# Interface review of a minibinder against a mechanosensitive channel protein

The starting design is a helical minibinder of 63 residues. Its target is a mechanosensitive ion channel family protein from unclassified Acaryochloridaceae, possibly a single domain of it. All structures and binding effects described here come from computation, not experiment.

Target sequence: MPNTIVFTSPVQVLTGRPQPVTDWAIGVDYNTPLPMARETLVRAIQEIEGIYPDPEPKVEVSGCGDSAIDGVVRYWRAPQRVETRRIQTQAAMALKQACDRNHISIPYPIRPV

Starting binder: HLSLLDSEFLEMLLDIMVMMLKKGISKEKVKKFFKNNVESYGYPVSEKEAEKYVELAIKRANQ

Computed backbone of the complex, before any changes:
Amino acid sequence: MPNTIVFTSPVQVLTGRPQPVTDWAIGVDYNTPLPMARETLVRAIQEIEGIYPDPEPKVEVSGCGDSAIDGVVRYWRAPQRVETRRIQTQAAMALKQACDRNHISIPYPIRPV
Amino acid sequence: HLSLLDSEFLEMLLDIMVMMLKKGISKEKVKKFFKNNVESYGYPVSEKEAEKYVELAIKRANQ
């Protein structure tokens, strides 16, 4: 009995294909030790299903504001539409909760870039 | 007095300190930022050492 649904994708090996990436803007108070903050944020992201372990999530300084060091958390994720929304919701919650648990002051709301 | 830190990390801190100074953030806050970050690695930082790095950042900010 034939299936009416067939694999529609041709088999091909993609070299260097883009991986979907998501960036979050997060600022930390100037009193925050950056190695601790980086580790806290990376660990929070790595615990979410559907985030790729390679490349590792990154935290980079993007600038300096009046009361915060401005940073970006970047992660690579599964491309499926359903996973994208779930991961974004979980990332926002995980980043906020990790900062609260580790007493990292974030003077403005975490938001997508 | 050899560097107690990874040189790439120290350069990142200096770059941020330069940005802070150009933004008009006080020298006291810049010094505290440096001390907090170096001491998070477990290396004590004397006031004299912290002041030296703040002065280096000031020189870079004026270049």

Along the binder's first helix, F9, M12, I16, M19, M20 and K23 rest against target P35, L34, V61, C64, Y30 and G65, respectively. Binder I25, in the following loop, also meets Y30.

On the second helix, binder F33 touches target L34 and I69, while S40 and Y41 cover target P33 and P35. Binder N36 and N37 hydrogen-bond to the backbone of target N31 and L34, and N37 also lies against P33 and L34.

Mutations always refer to the binder. Each variant is built on and compared with the baseline, the best design up to that point.

## The loop and the helix faces around target Y30 and L34

I25V leaves predicted affinity about the same, and the baseline stays. Valine is a carbon shorter than isoleucine but still reaches target Y30 from the binder's loop, so that extra carbon seems dispensable.

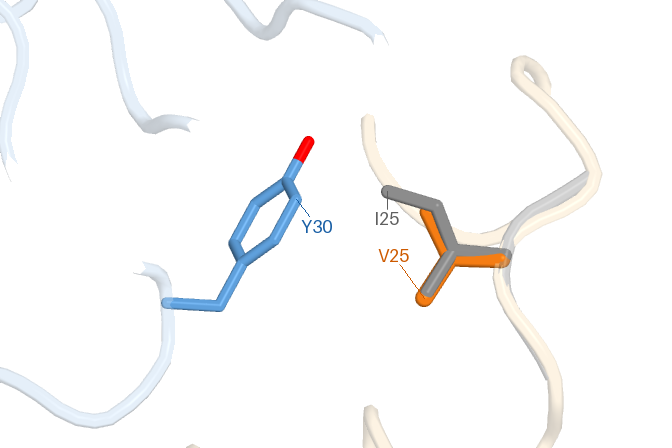
I25V beside target Y30, with the old binder laid onto the new pose; in the close-ups the old side chain is gray, the new one orange and target residues blue. Dashes in these pictures mark polar contacts in a single prediction; the text follows the consensus of the predictions, so the two can differ.

I16M+F33L is predicted to impair binding and is dropped. In the baseline, binder I16 and F33 meet a hydrophobic patch formed by target V61, L34 and I69. The variant cannot be placed reliably. Both replacements are nonpolar, which suggests that shape matters here, though either could be responsible.

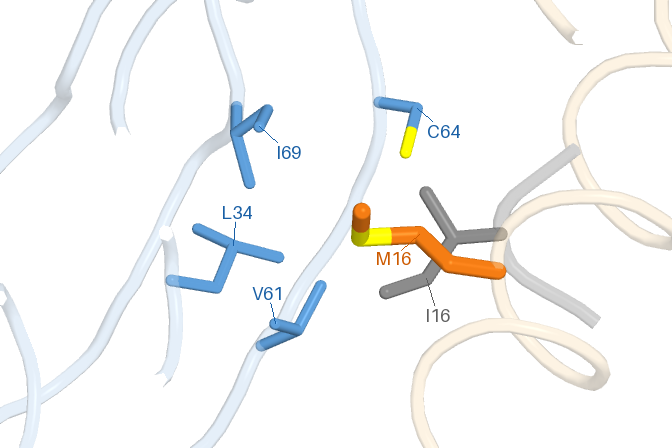
I16M with target L34, V61, C64 and I69.

With N37E, predicted affinity holds roughly steady, and N37 is retained. Glutamate keeps the backbone hydrogen bond and packing at target L34, but the contact with P33 goes, as does that between binder I25 and target Y30. The preserved bond may explain why the longer, charged side chain is tolerated.

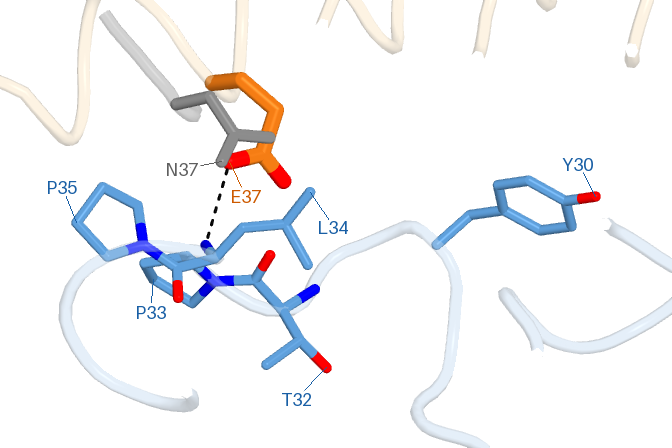
N37E with target Y30, T32, P33, L34 and P35.

F33Y lowers predicted affinity, so phenylalanine stays. The original ring sits against target L34 and I69, whereas the tyrosine variant has no dependable pose. The only addition is a hydroxyl, which plausibly crowds this hydrophobic site or is buried without a partner.

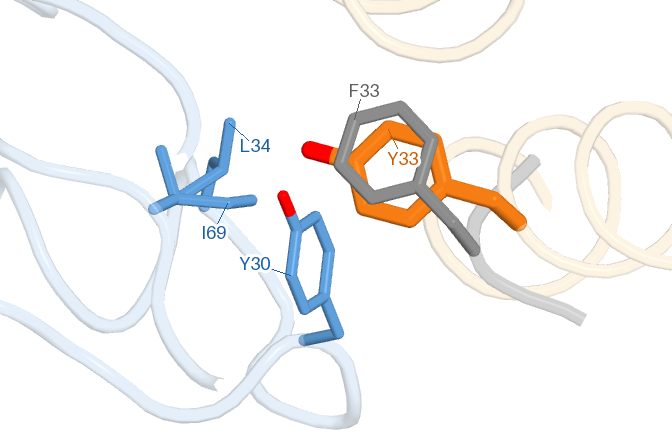
F33Y with target Y30, L34 and I69.

M20E is predicted to diminish binding and is set aside. Methionine on the first helix offers a nonpolar surface to the ring of target Y30. With glutamate the binder's position becomes uncertain, perhaps because a carboxylate is costly to strip of water beside that ring.

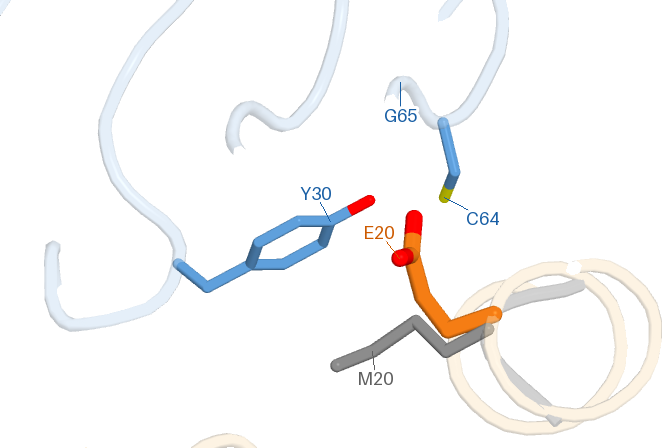
M20E with target Y30, C64 and G65, the variant laid onto the earlier design's pose.

## The second helix along target N31 to M36

Predicted affinity falls with S40K, and the baseline is unchanged. The small serine fits against target P33, but the lysine variant finds no convincing placement. A likely reason is that the neighboring target prolines offer nothing to compensate a positive charge.

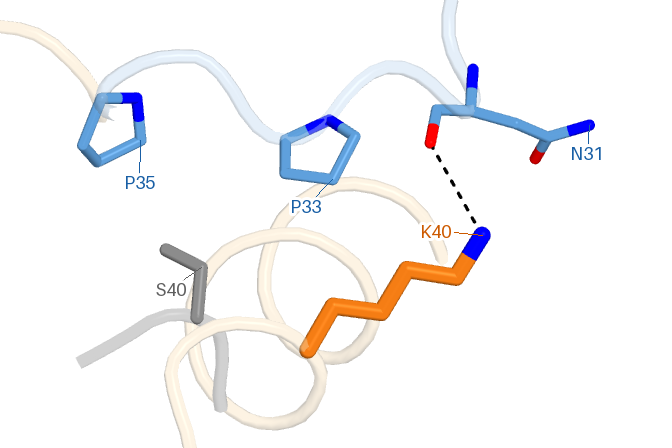
S40K with target N31, P33 and P35.

S40Y brings a large increase in predicted affinity and becomes the baseline. Where serine touches only target P33, tyrosine spreads across P33, P35 and M36 at the start of the target helix. Aromatic rings pack well on prolines and methionine, and this broader coverage probably accounts for the gain.

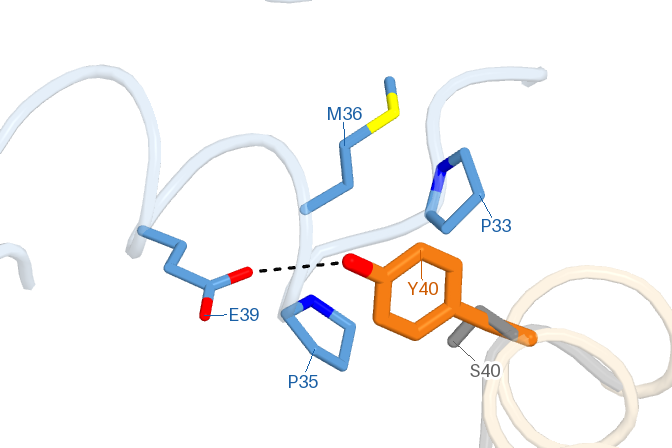
S40Y with target P33, P35, M36 and E39.

For M20E+Y40H, predicted affinity drops sharply, and neither mutation is kept. The pair replaces the residues covering target Y30 and the P33, P35 and M36 surface, and no trustworthy pose results. Histidine's smaller, more polar ring may cover the prolines poorly, but M20E is already unfavorable alone in an earlier baseline, so histidine's share is unknown.

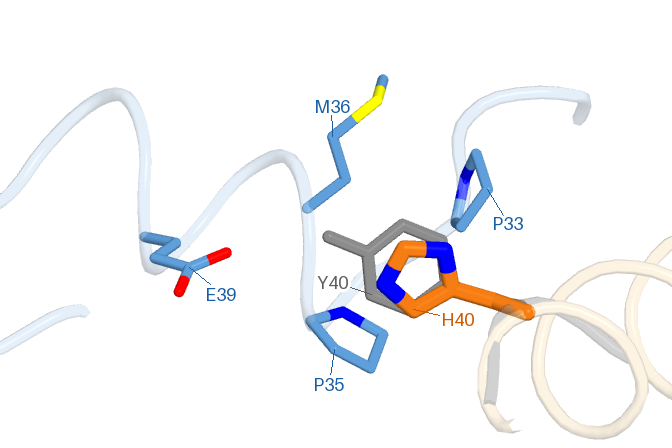
Y40H with target P33, P35, M36 and E39, the variant laid onto the earlier design's pose.

N36D decreases predicted affinity and is not adopted. Asparagine hydrogen-bonds to the backbone of target N31, while aspartate only grazes N31 and P33. The side chains are nearly the same shape, so the loss may reflect aspartate's inability to donate a hydrogen bond, or its added charge.

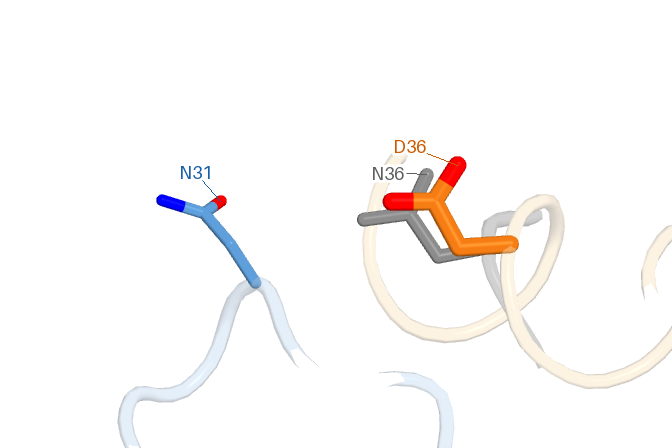
N36D with target N31.

Y40Q is predicted to impair binding severely, and Y40 remains. Tyrosine's contacts with target P33, P35 and M36 give way to an unresolved binding arrangement. Glutamine has length but no broad ring face, supporting the inference that this surface rewards aromatic packing more than reach alone.

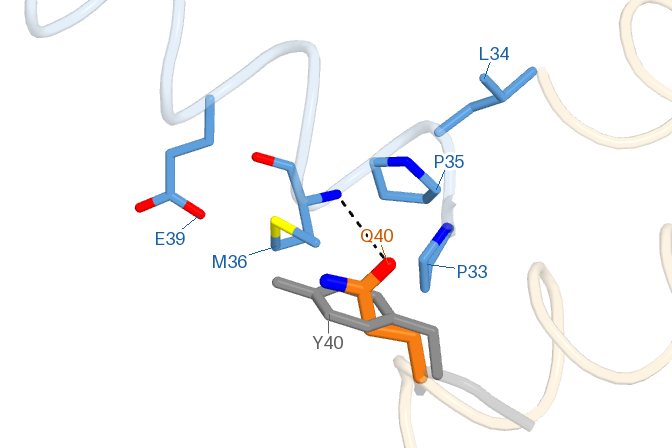
Y40Q with target P33, L34, P35, M36 and E39.

Y41I is predicted to improve binding and joins S40Y in the baseline. Both tyrosine and isoleucine lie against target P35, so the contacts do not explain the gain. A compact aliphatic side chain may simply fit better next to binder Y40.

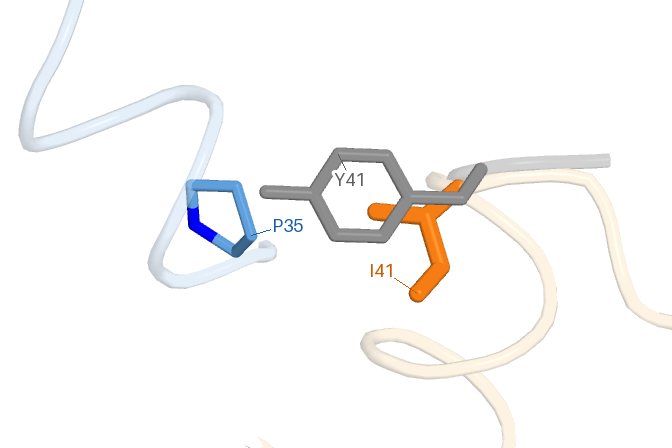
Y41I with target P35.

## The first helix and loop, from target R38 to Y30

With I16K, predicted affinity falls steeply, so isoleucine is kept. It sits against V61 on a target strand, whereas the lysine variant has no credible docked position. Putting a charge into this hydrophobic patch, and losing the branched shape that fits it, are both likely costs.

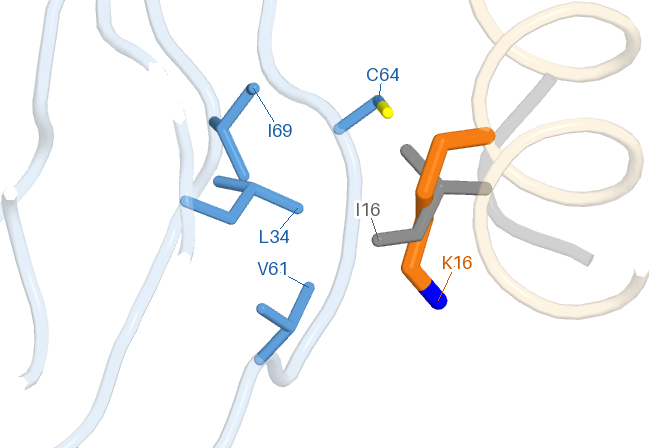
I16K with target L34, V61, C64 and I69.

M12E+I25L raises predicted affinity, and both mutations enter the baseline. Binder M12 by now only brushes target L34, while E12 forms a salt bridge with target R38. L25 keeps the loop's contact with target Y30.

Elsewhere, binder M19 gains target G63, binder K23 packs against and forms a salt bridge with target D66, and binder F33 loses target L34. The charge pairing at R38 is an attractive explanation, but neither mutation is tested alone, and the shifted contacts may also contribute.

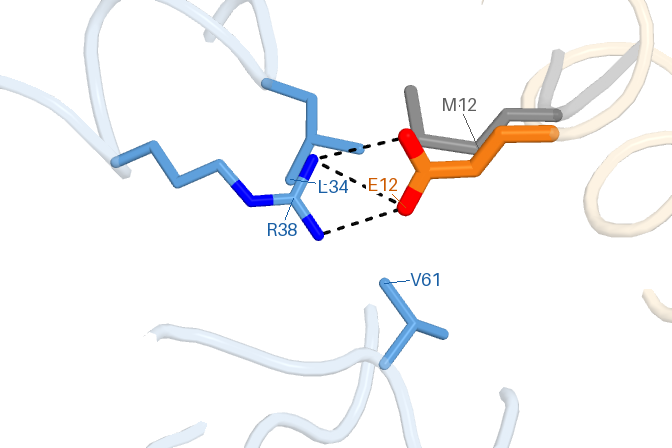
M12E with target L34, R38 and V61.

## The binder's surface near target N31 and its third helix

K32Q makes little difference to predicted affinity and is not carried forward. In the baseline, this second-helix lysine hydrogen-bonds to target N31; glutamine makes no lasting contact. The bond appears to be worth little, perhaps because water competes for it.

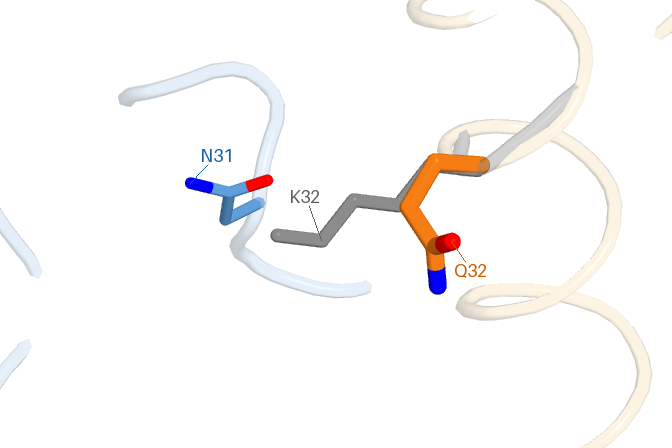
K32Q with target N31.

Predicted affinity is essentially unchanged by Y53I, and the baseline stands. Neither residue at this third-helix position engages the target consistently, which fits the neutral result. Binder K23 loses its packing against target D66, with no evident cost.

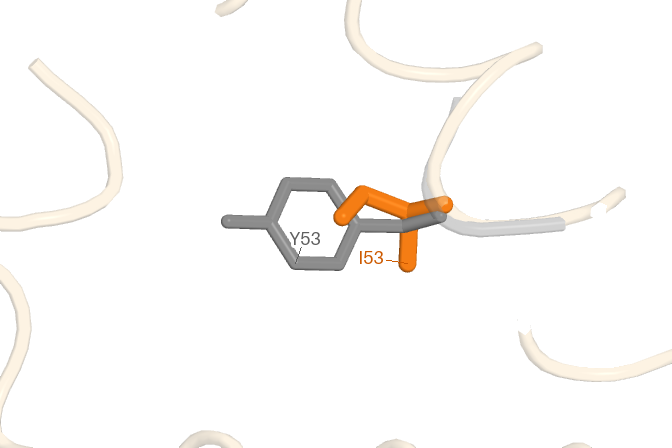
Y53I, with no target residue close enough to be drawn.

## The first helix beside target G63 to D66

M20A+K23M has about the same predicted affinity as the baseline, which is retained. Alanine still touches target Y30. M23 keeps the contact with target G65 and gains C64, but gives up lysine's packing and salt bridge at D66. Binder I16 also picks up target I69.

Gains and losses could be offsetting each other. Even so, tolerance of alanine suggests that the trouble with M20E is its charge more than the loss of methionine's bulk.

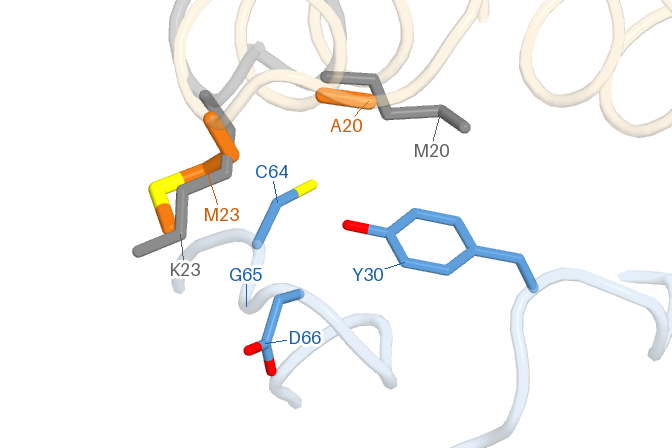
K23M and M20A with target Y30, C64, G65 and D66.

M19S is predicted to leave binding much as it is, and M19 stays. Methionine covers target G63 and C64, while serine reaches only C64, and the salt bridge from binder K23 to target D66 disappears. Neither that bridge nor a long side chain at position 19 appears essential.

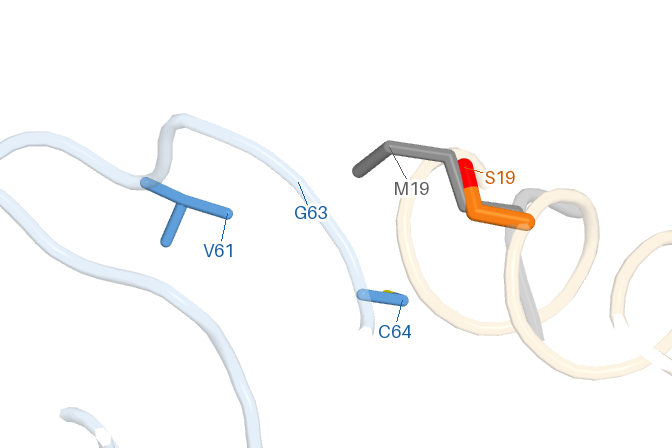
M19S with target V61, G63 and C64.

## The resulting design and what the target favors

The best design overall carries M12E+I25L+S40Y+Y41I. Its predicted affinity is far higher than that of the starting design, and its interface is modelled with confidence.

Final binder: HLSLLDSEFLEELLDIMVMMLKKGLSKEKVKKFFKNNVEYIGYPVSEKEAEKYVELAIKRANQ

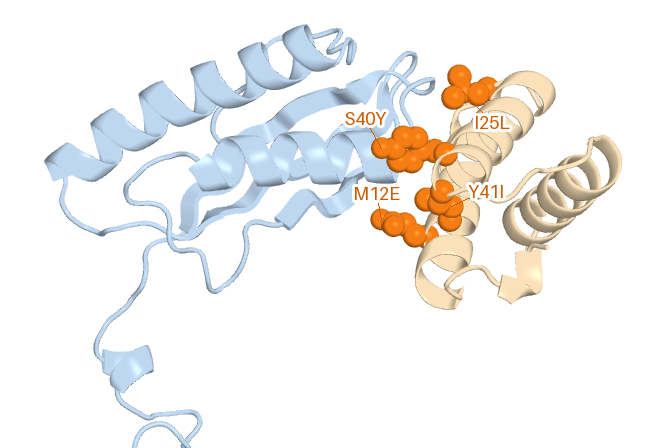
The whole final complex, with the target pale blue, the binder pale orange and side chains that differ from the start as orange spheres.

The predictions most clearly favor tyrosine at binder position 40, spanning target P33, P35 and M36, with isoleucine beside it at 41. They also favor keeping binder I16 against target V61, F33 against target I69, and the N36 amide bonded to the backbone of target N31. Glutamate at 12, facing target R38, and leucine at 25, on target Y30, are favored as a pair.

Binder position 20 appears to suit a nonpolar side chain, with alanine tolerated alongside K23M. Position 37 holds its bond to the target L34 backbone as either asparagine or glutamate. Positions 19, 23, 32 and 53 accept the replacements tried, without predicted gain. Binder F9 on target P35 and K29 on target Y30 are part of the final interface but remain untested.

The predictions argue against lysine at binder position 16, glutamate at 20, tyrosine at 33, aspartate at 36, and lysine or glutamine at 40, as well as the I16M+F33L pair. Overall, they favor well-fitted hydrophobic and aromatic side chains on the target's nonpolar surfaces, with charges kept off those surfaces and placed near an opposite charge.